The starting design was an antibody Fv, a heavy and a light variable domain, modelled against a sequence from phosphoenolpyruvate carboxykinase.

Target: MKKLFSVLTDDLEHCFVCDSSPVAIHHIFYGTSNRKKSETYGFLVPLHPYFHTNSDNAIHRGNKQLDLHLKQLAQSYYEENIGTREEFIKEFGRNYL

Starting design: VH: EVQLVESGGGLVQPGGSLRLSCAASGFTFNIAVQHWVRQAPGKGLEWVASIIWVDGSTSYADSVKGRFTISADTSKNTAYLQMNSLRAEDTAVYYCARKGNPRTAYWGQGTLVTVSS VL: DIQMTQSPSSLSASVGDRVTITCRASQSISGSVAWYQQKPGKAPKLLIYSTSSLKSGVPSRFSGSRSGTDFTLTISSLQPEDFATYYCQQSNFNRLTFGQGTKVEIK

Folding the sequences together gives this model.
Amino acid sequence: MKKLFSVLTDDLEHCFVCDSSPVAIHHIFYGTSNRKKSETYGFLVPLHPYFHTNSDNAIHRGNKQLDLHLKQLAQSYYEENIGTREEFIKEFGRNYL
Amino acid sequence: EVQLVESGGGLVQPGGSLRLSCAASGFTFNIAVQHWVRQAPGKGLEWVASIIWVDGSTSYADSVKGRFTISADTSKNTAYLQMNSLRAEDTAVYYCARKGNPRTAYWGQGTLVTVSS
Amino acid sequence: DIQMTQSPSSLSASVGDRVTITCRASQSISGSVAWYQQKPGKAPKLLIYSTSSLKSGVPSRFSGSRSGTDFTLTISSLQPEDFATYYCQQSNFNRLTFGQGTKVEIK
């Protein structure tokens, strides 16, 4: 397995939101096929348990705005550095911007 | 360019109230933690309150808990600090501060609050 | 919660001196520390984030390190613009703790 990396932060040991520890690495695009894409593109952020509980359900329940904003950050990075919006939608299935 | 601008400071009598505002511009990113930090004349920095923009969760220093309320209006990209039951020891320059991404922190210029008879 | 005890509270130094400022956390934690510089009448300016990472645009004479519960800011060769007050800052989730500050004065 390749070592995990992020294009959104150079600090994987402290929370992307609050700068605290402990953290887990959150895959911005999760689910069976999207998890691998997140690793490939570096769409990962470290999150304190408050923001990241078990694999994504807590974000959907209590932090839907956080989930959307992380996807928007990743899409913005993609459009500035990787490809077009149309290519992003083909790759990830939706426009978040 | 990213900017934070505080307003609402002034002279107030003990027991009085003020509301401070922190207007943000140039941010495209609303998952930040917004802080208020104060500095009494000739003294160090003291954290006052925080709000997490995405879910509205707040935290307060013990010295202000029950008297101050932090809030945010995401549609105006503005945070507020409602200060009630003010005391002389609340006299300080009040800064708002916001983390835009992990490598940066943004601070406003500060607004002076003077609590005096 | 976490107390950050900063030392010394002030120091006098000459241009070219090596300056070391320490913050001690009251508990062993796995968290990180930021370092700020503040000049009179100005807002604090971030120098170091994540204990040792230099913010873009900050001169390389500034460095940060950690040993156990001790966090250190070092200025390898003090310059005239470095006379200021320095603060460490720790985050515990959404709560911040600042050290009491170290005033660096010209000798």
């Amino acid at each position: 397995m390749k070592k995990l990396f992020s294009v959104l932060t150079d600090d994987l040991e402290h929370c992307f939101v609050c700068d605290s520890s402990p953290v887990a690495i959150h895959h911005i695009f999760y689910g069976t096929s999207n998890r691998k894409k997140s690793e490939t593109y570096g769409f990962l952020v470290p999150l304190h348990p408050y923001f990241h509980t078990n694999s994504d359900n807590a974000i959907h329940r209590g932090n839907k705005q956080l989930d959307l904003h992380l996807k928007q950050l990743a899409q913005s990075y993609y459009e500035e550095n990787i490809g077009t919006r149309e290519e992003f939608i083909k790759e990830f299935g939706r426009n978040y911007l | 360019e990213v900017q934070l601008v505080e307003s609402g400071g002034g002279l107030v009598q003990p027991g009085g109230s003020l509301r401070l505002s922190c207007a943000a511009s140039g941010f495209t990113f609303n998952i930040a933690v917004q802080h208020w930090v104060r500095q009494a004349p000739g003294k160090g920095l003291e954290w006052v309150a925080s709000i997490i923009w995405v879910d509205g969760s707040t935290s307060y220093a013990d010295s202000v808990k029950g008297r101050f309320t932090i809030s945010a209006d995401t549609s105006k990209n503005t945070a507020y600090l409602q200060m009630n039951s003010l005391r002389a020891e609340d006299t300080a320059v009040y800064y708002c501060a916001r983390k835009g991404n992990p490598r940066t922190a943004y601070w406003g210029q500060g607004t002076l609050v003077t609590v005096s008879s | 919660d976490i107390q950050m005890t900063q030392s010394p509270s002030s120091l006098s130094a000459s241009v070219g001196d090596r300056v070391t400022i320490t913050c001690r956390a009251s508990q062993s934690i796995s968290g990180s520390v930021a370092w700020y510089q503040q000049k009179p009448g100005k807002a604090p300016k971030l120098l170091i984030y994540s204990t040792s990472s230099l913010k873009s645009g900050v001169p390389s004479r500034f460095s940060g390190s950690r040993s156990g519960t001790d966090f250190t800011l070092t200025i390898s060769s003090l310059q005239p613009e470095d006379f200021a007050t320095y603060y460490c800052q720790q985050s515990n989730f959404n709560r911040l703790t600042f050290g009491q500050g170290t005033k660096v004065e010209i000798k």

Binder residues carry the prefix H: (heavy) or L: (light) and are numbered sequentially along each chain. Residues without a prefix belong to the target. All structures and effects on binding were computed, and none was tested by experiment.

The heavy chain lay against the target's helices, with H:F29 on L73, H:I31 among F16, L66 and H69, and H:I52 on Y50 and F51. In CDR-H3, H:P102 touched F16 and H:K99 formed a salt bridge with D19. The light chain followed a loop, making hydrogen bonds to D10, D11, S20 and S21, while L:F93 rested among C18, H48, Y50 and F51.

The first step, H:F29W + H:I31T + L:F93V, came out behind in the prediction. The model could not place the variant reliably, so its contacts were unknown. All three original side chains had made nonpolar contacts, and enlarging one while shrinking the others may have spoiled the fit. The starting sequence remained the working design.

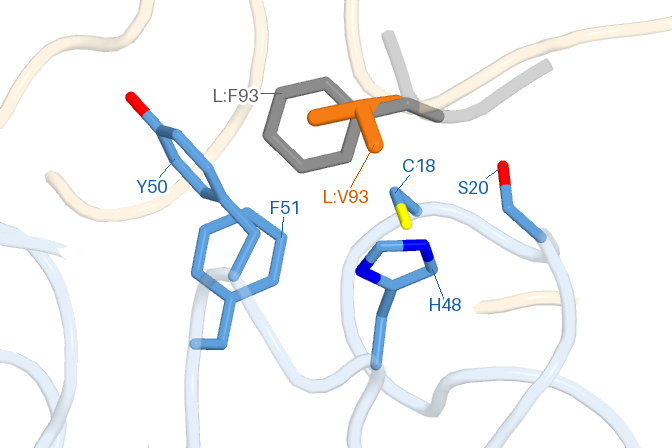
L:F93V beside C18, S20, H48, Y50 and F51, with the old side chain gray, the new one orange and the target's residues blue. In every panel, a dashed line is a polar contact in that particular model; the text follows the consensus of the predictions, so the two can differ.

H:F29Y + H:R103P + L:N92D scored level with the working design and was not kept. Tyrosine lay on L73 as phenylalanine had, the proline met D11 where arginine had only brushed D10, and position L:92 stayed marginal to S20. The binder shifted, gaining contacts with H14, F16 and V17 but losing others with S21 and L66, an exchange that apparently balanced out.

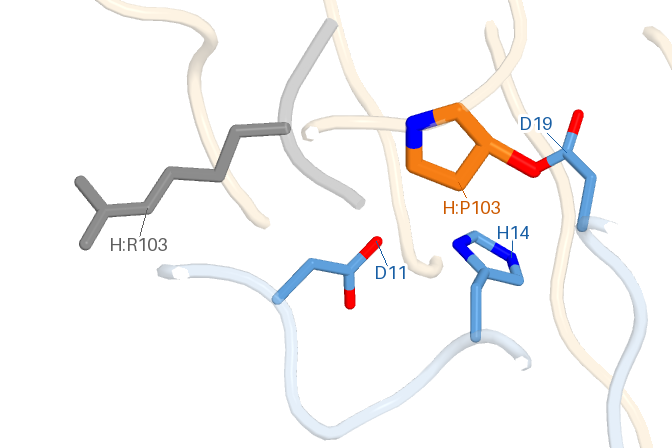
H:R103P near D11, H14 and D19, with the old binder laid onto the new pose.

With H:A32Y + H:P102S + H:A105R, the modelled interface improved. Neither alanine had held a steady contact, but the tyrosine now lay against F16 and the arginine formed a salt bridge with D19. Serine gave up the proline's contact with F16, while H:K99 engaged that residue and H:V33 made a backbone hydrogen bond with V17. An aromatic partner for F16 and a positive charge for D19 both made chemical sense, although this step could not separate their effects. All three changes were carried forward.

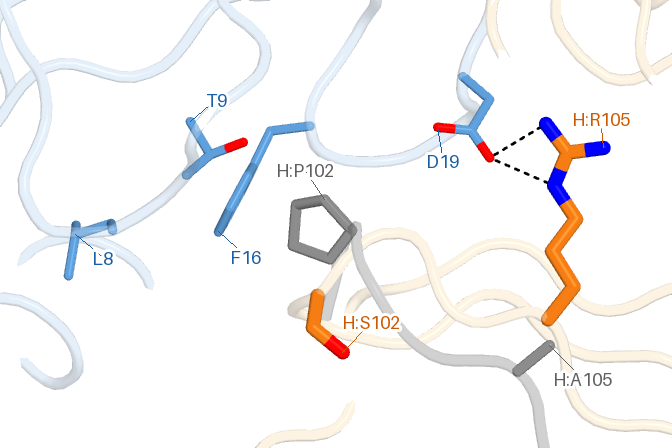
H:P102S and H:A105R with L8, T9, F16 and D19.

H:S57G made no appreciable difference to the prediction. By now this CDR-H2 serine only grazed Y50, as did the glycine, and H:I52 gained contact with the same ring. The hydroxyl seemed dispensable, but the working design kept it.

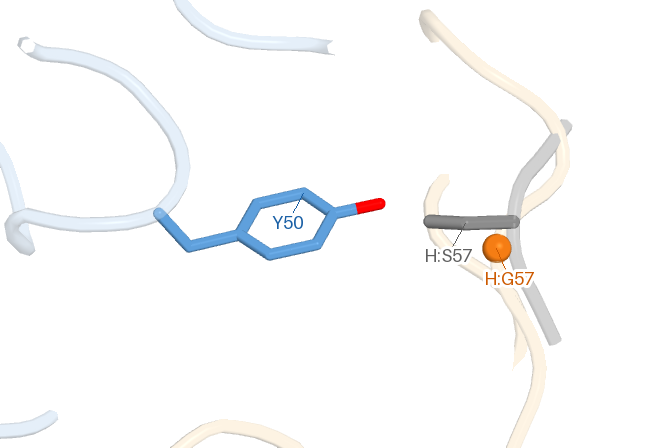
H:S57G beside Y50.

H:I31T + H:D55H was predicted to impair binding severely and was discarded. Isoleucine had fitted among F16, L66 and H69, and aspartate had hydrogen-bonded to Y50, whereas the variant had no dependable placement. Both variants containing H:I31T had now fallen behind, suggesting that a smaller, polar side chain suited that patch poorly, though the change was never tested alone.

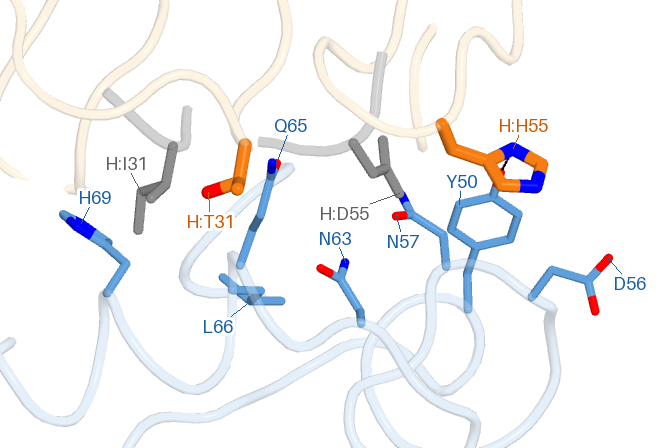
H:D55H and H:I31T with Y50, D56, N57, N63, Q65, L66 and H69.

The single change L:F93T was computed to be unfavorable and was dropped. The CDR-L3 phenylalanine had touched C18, H48, Y50 and F51 while its backbone bonded to S20. With threonine, the model found no convincing arrangement of the complex. The short side chain probably surrendered the ring's packing without supplying anything in its place.

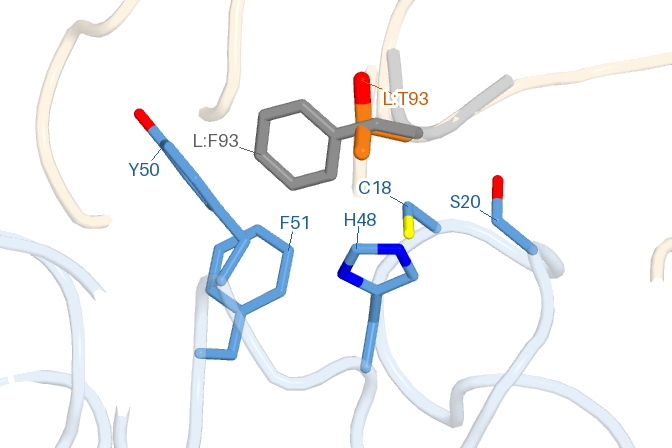
L:F93T among C18, S20, H48, Y50 and F51.

H:S57G + L:S32G came out even, leaving the working design unchanged. Position H:57 lost its faint contact with Y50. In CDR-L1, serine had both touched and hydrogen-bonded to H14, and glycine maintained a bond through its backbone, while L:S30 gained one to S21. The main chain could apparently stand in for the side chain here.

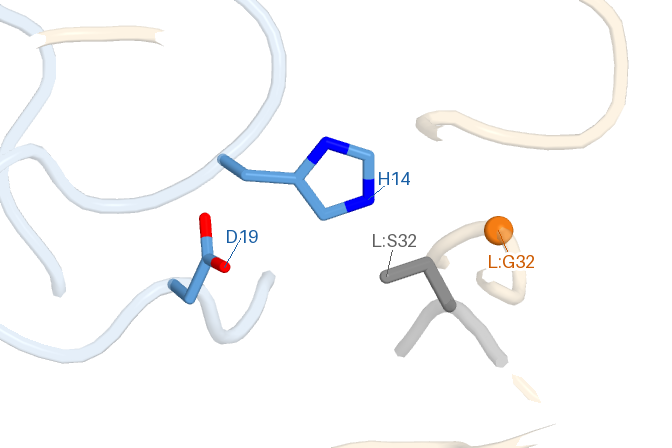
L:S32G near H14 and D19.

L:S30D also left the prediction essentially unchanged and was not adopted. Both serine and aspartate bonded to S21 through the backbone, a contact that need not depend on the side chain.

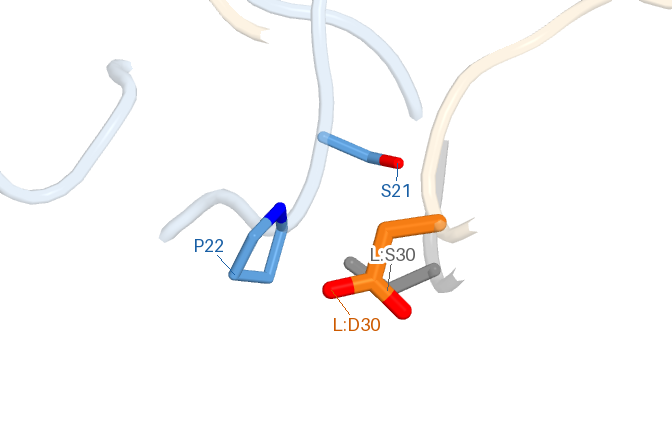
L:S30D beside S21 and P22.

L:Y49R was predicted to improve binding and joined the working design. This framework tyrosine no longer had a steady partner, whereas arginine formed salt bridges with D11 and D19. L:S50 lost a hydrogen bond to H14, evidently an affordable cost. Because the change came alone, it gave good grounds to infer that the acidic loop favored a long, positively charged side chain here.

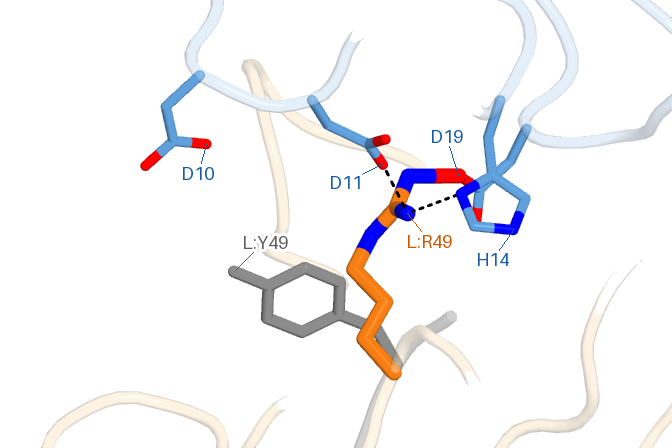
L:Y49R with D10, D11, H14 and D19.

The modelled interface deteriorated with H:Y32H + H:V33A + L:S30D, and the set was rejected. Histidine still touched F16 and added a bond to its backbone, alanine preserved the contacts with V17 and C18, and aspartate settled against P22. However, L:S91 lost its backbone bond to S20. That loss or the smaller CDR-H1 side chains may have been responsible, but the contacts did not clearly explain the result.

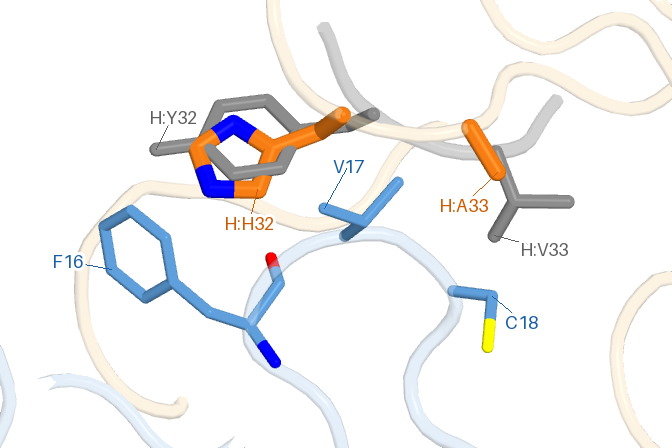
H:V33A and H:Y32H against F16, V17 and C18.

H:R105D scored below the working design, so the arginine stayed. Reversing the charge removed the salt bridge with D19, and the aspartate found no other partner. H:K99 also lost its packing against F16, and H:R103 its bond to the D10 backbone. This isolated change supported the value of H:R105, probably because a carboxylate could neither pair with D19 nor sit comfortably near it.

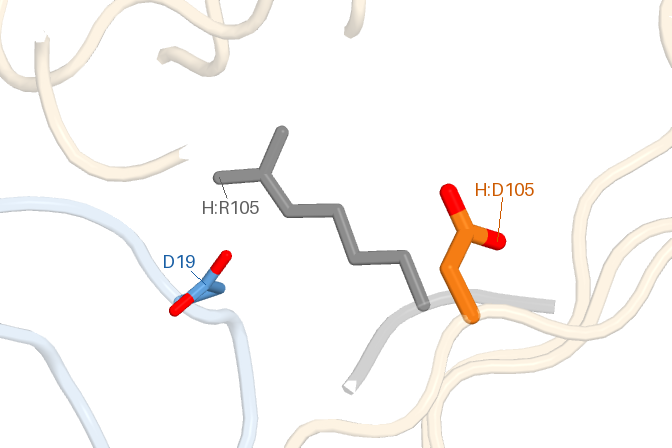
H:R105D near D19.

L:S32G + L:S50T + L:T51S came out ahead in the prediction and was carried forward. Glycine again replaced the serine's bond to H14 with a backbone bond. Position L:50 lost its slight contact with E13 and H14, and L:51 stayed clear of the target. Elsewhere, H:D55 bonded to Y50 and touched N57, and L:S30 bonded to S21. Since L:S32G had been part of a neutral pair earlier, the gain may have reflected a reseating of the loops by the whole combination.

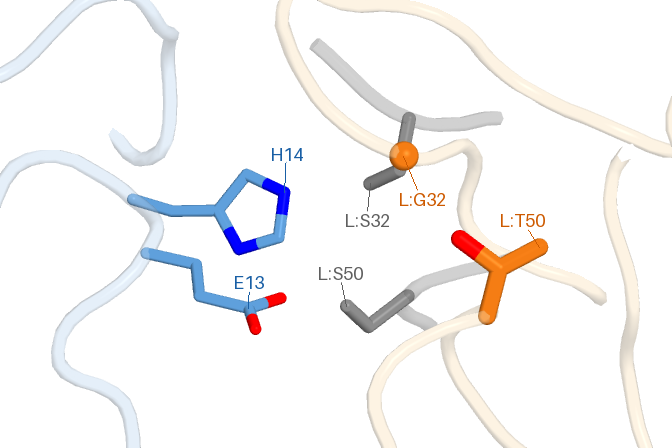
L:S32G and L:S50T near E13 and H14.

H:R105K + L:S30N + L:F93R scored far below the working design and was abandoned. Lysine preserved the salt bridge with D19, but asparagine lost the bond to S21. Arginine at L:93 retained only the backbone bond to S20, giving up the ring's contacts with C18, H48, Y50 and F51, and L:S91 also lost its hold on S20. The damage therefore seemed to lie mainly in the light chain. A positive charge that suited the acidic residues did not appear to suit the site beside H48.

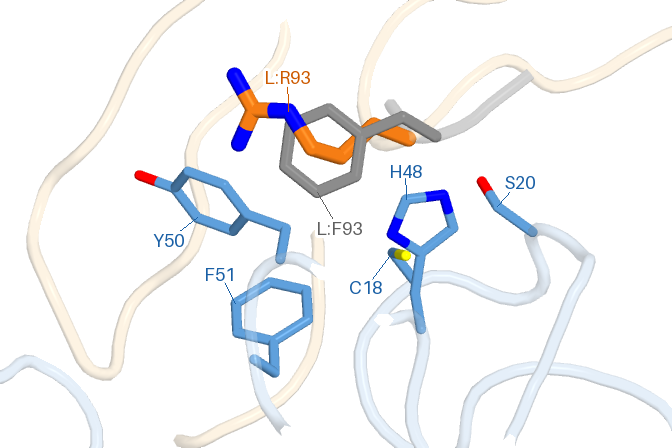
L:F93R with C18, S20, H48, Y50 and F51.

For H:F29T + H:Y32E + H:S102G, the prediction hardly moved, and the working design stood. Threonine kept L73 but lost H69 and Q72, glutamate touched V17 instead of F16, and glycine made a backbone bond to T9. H:K99 traded its bond to the F16 backbone for a salt bridge with D19. These rearrangements may have offset the loss of both aromatic rings, neither of which appeared indispensable.

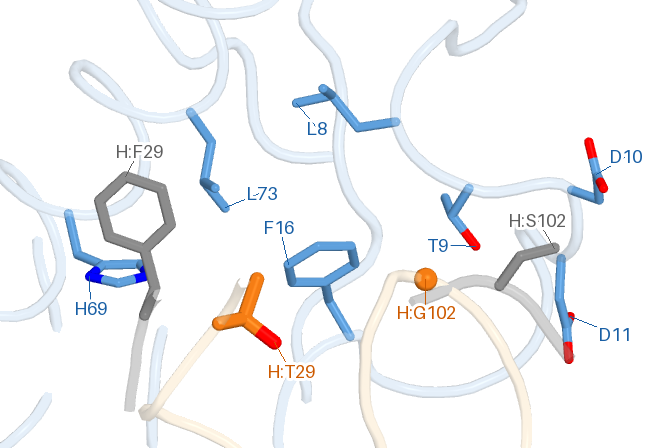
H:S102G and H:F29T with L8, T9, D10, D11, F16, H69 and L73.

H:N101P + L:F93D was computed to be favorable, and both changes entered the working design. Proline rested against L73, where asparagine had only skimmed L8 and F16. Aspartate gave up the phenylalanine's packing and its bond to S20, but hydrogen-bonded to H48 and paired backbone to backbone with S21. Meanwhile H:I31 moved from F16 toward Q65 and L66. Position L:93 thus did not strictly need a ring. Unlike threonine or arginine, aspartate apparently offered a compensating polar interaction, although the proline could have supplied much of the gain.

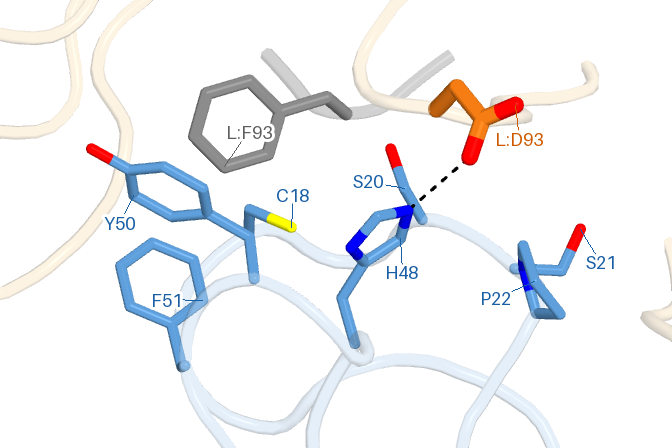
L:F93D with C18, S20, S21, P22, H48, Y50 and F51.

With L:G31S, the modelled interface deteriorated sharply, and glycine was retained. It had lain just within reach of E13, H14 and S21, whereas serine pressed against E13 and H14 and bonded to H14 and S21. The added contacts did not account for the decline. Possibly the side chain crowded a close approach, or CDR-L1 needed a backbone conformation that glycine adopts more easily.

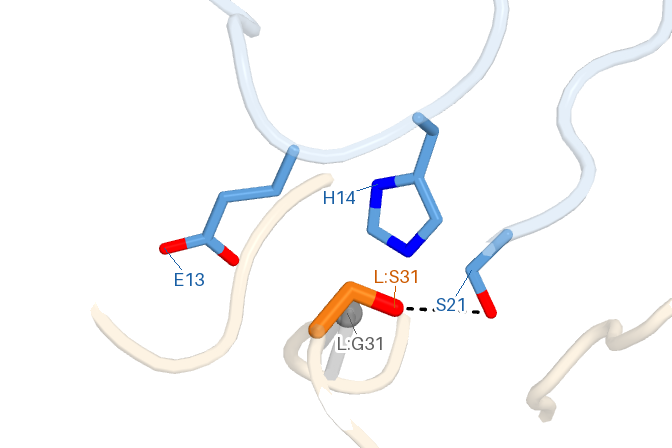
L:G31S beside E13, H14 and S21.

H:T28I scored above the working design and was kept. Neither residue made steady contact with the target, while elsewhere L:R49 gained packing against D11 and H:I31 lost it against L66. The contacts offered no clear explanation, and any effect on the shape of CDR-H1 remained conjecture.

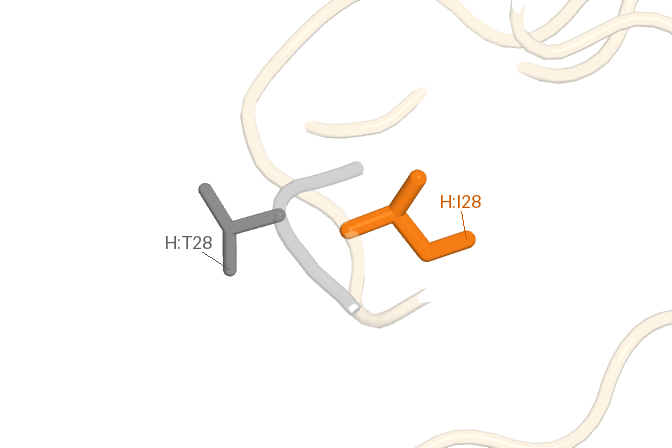
H:T28I, with no target residue close enough to be drawn.

That step gave the best design overall, which scored far above the start and had a confidently modelled interface. It carried H:T28I + H:A32Y + H:N101P + H:P102S + H:A105R and L:S32G + L:Y49R + L:S50T + L:T51S + L:F93D.

Final design: VH: EVQLVESGGGLVQPGGSLRLSCAASGFIFNIYVQHWVRQAPGKGLEWVASIIWVDGSTSYADSVKGRFTISADTSKNTAYLQMNSLRAEDTAVYYCARKGPSRTRYWGQGTLVTVSS VL: DIQMTQSPSSLSASVGDRVTITCRASQSISGGVAWYQQKPGKAPKLLIRTSSSLKSGVPSRFSGSRSGTDFTLTISSLQPEDFATYYCQQSNDNRLTFGQGTKVEIK

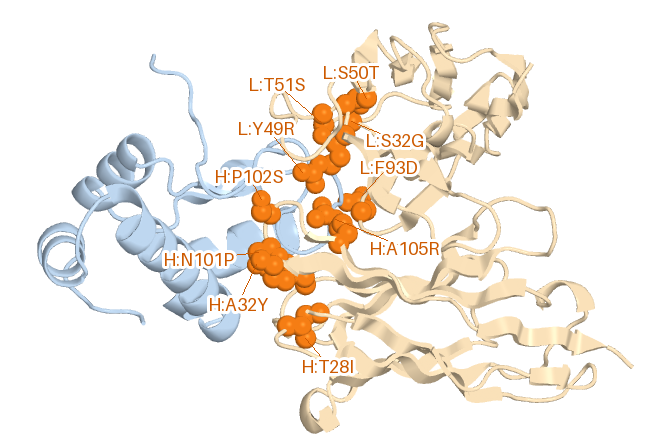
The whole final complex, with the target pale blue, the binder pale orange and the side chains that differ from the start as orange spheres.

The predictions favored, most clearly, positive side chains facing the target's acidic loop. In the final model, H:R105 paired with D19, H:R103 with D10, and L:R49 with D10 and D11, and single changes supported the arginines at H:105 and L:49. Beside these, the preferred design placed nonpolar or aromatic side chains at H:29, H:31, H:32, H:33, H:52 and H:54 against F16, V17, C18, F51, Q65 and H69, with some latitude at H:29 and H:32. H:K99 lay along F16, V17 and D19, the H:V33 backbone bonded to V17, and H:D55 supplied a polar partner for Y50.

In the light chain, the predictions favored a close approach, with glycine at L:31, backbone bonds from L:32 to E13 and H14, and hydrogen bonds from L:91 through L:94 to S20 and S21. Position L:93 accommodated either a packing ring or, alongside H:P101, an aspartate bonded to H48. The changes to avoid were a negative charge at H:105, threonine at L:93 and even a side chain as small as serine at L:31. Threonine at H:31 and valine or arginine at L:93 were also suspect, though they appeared only in combinations.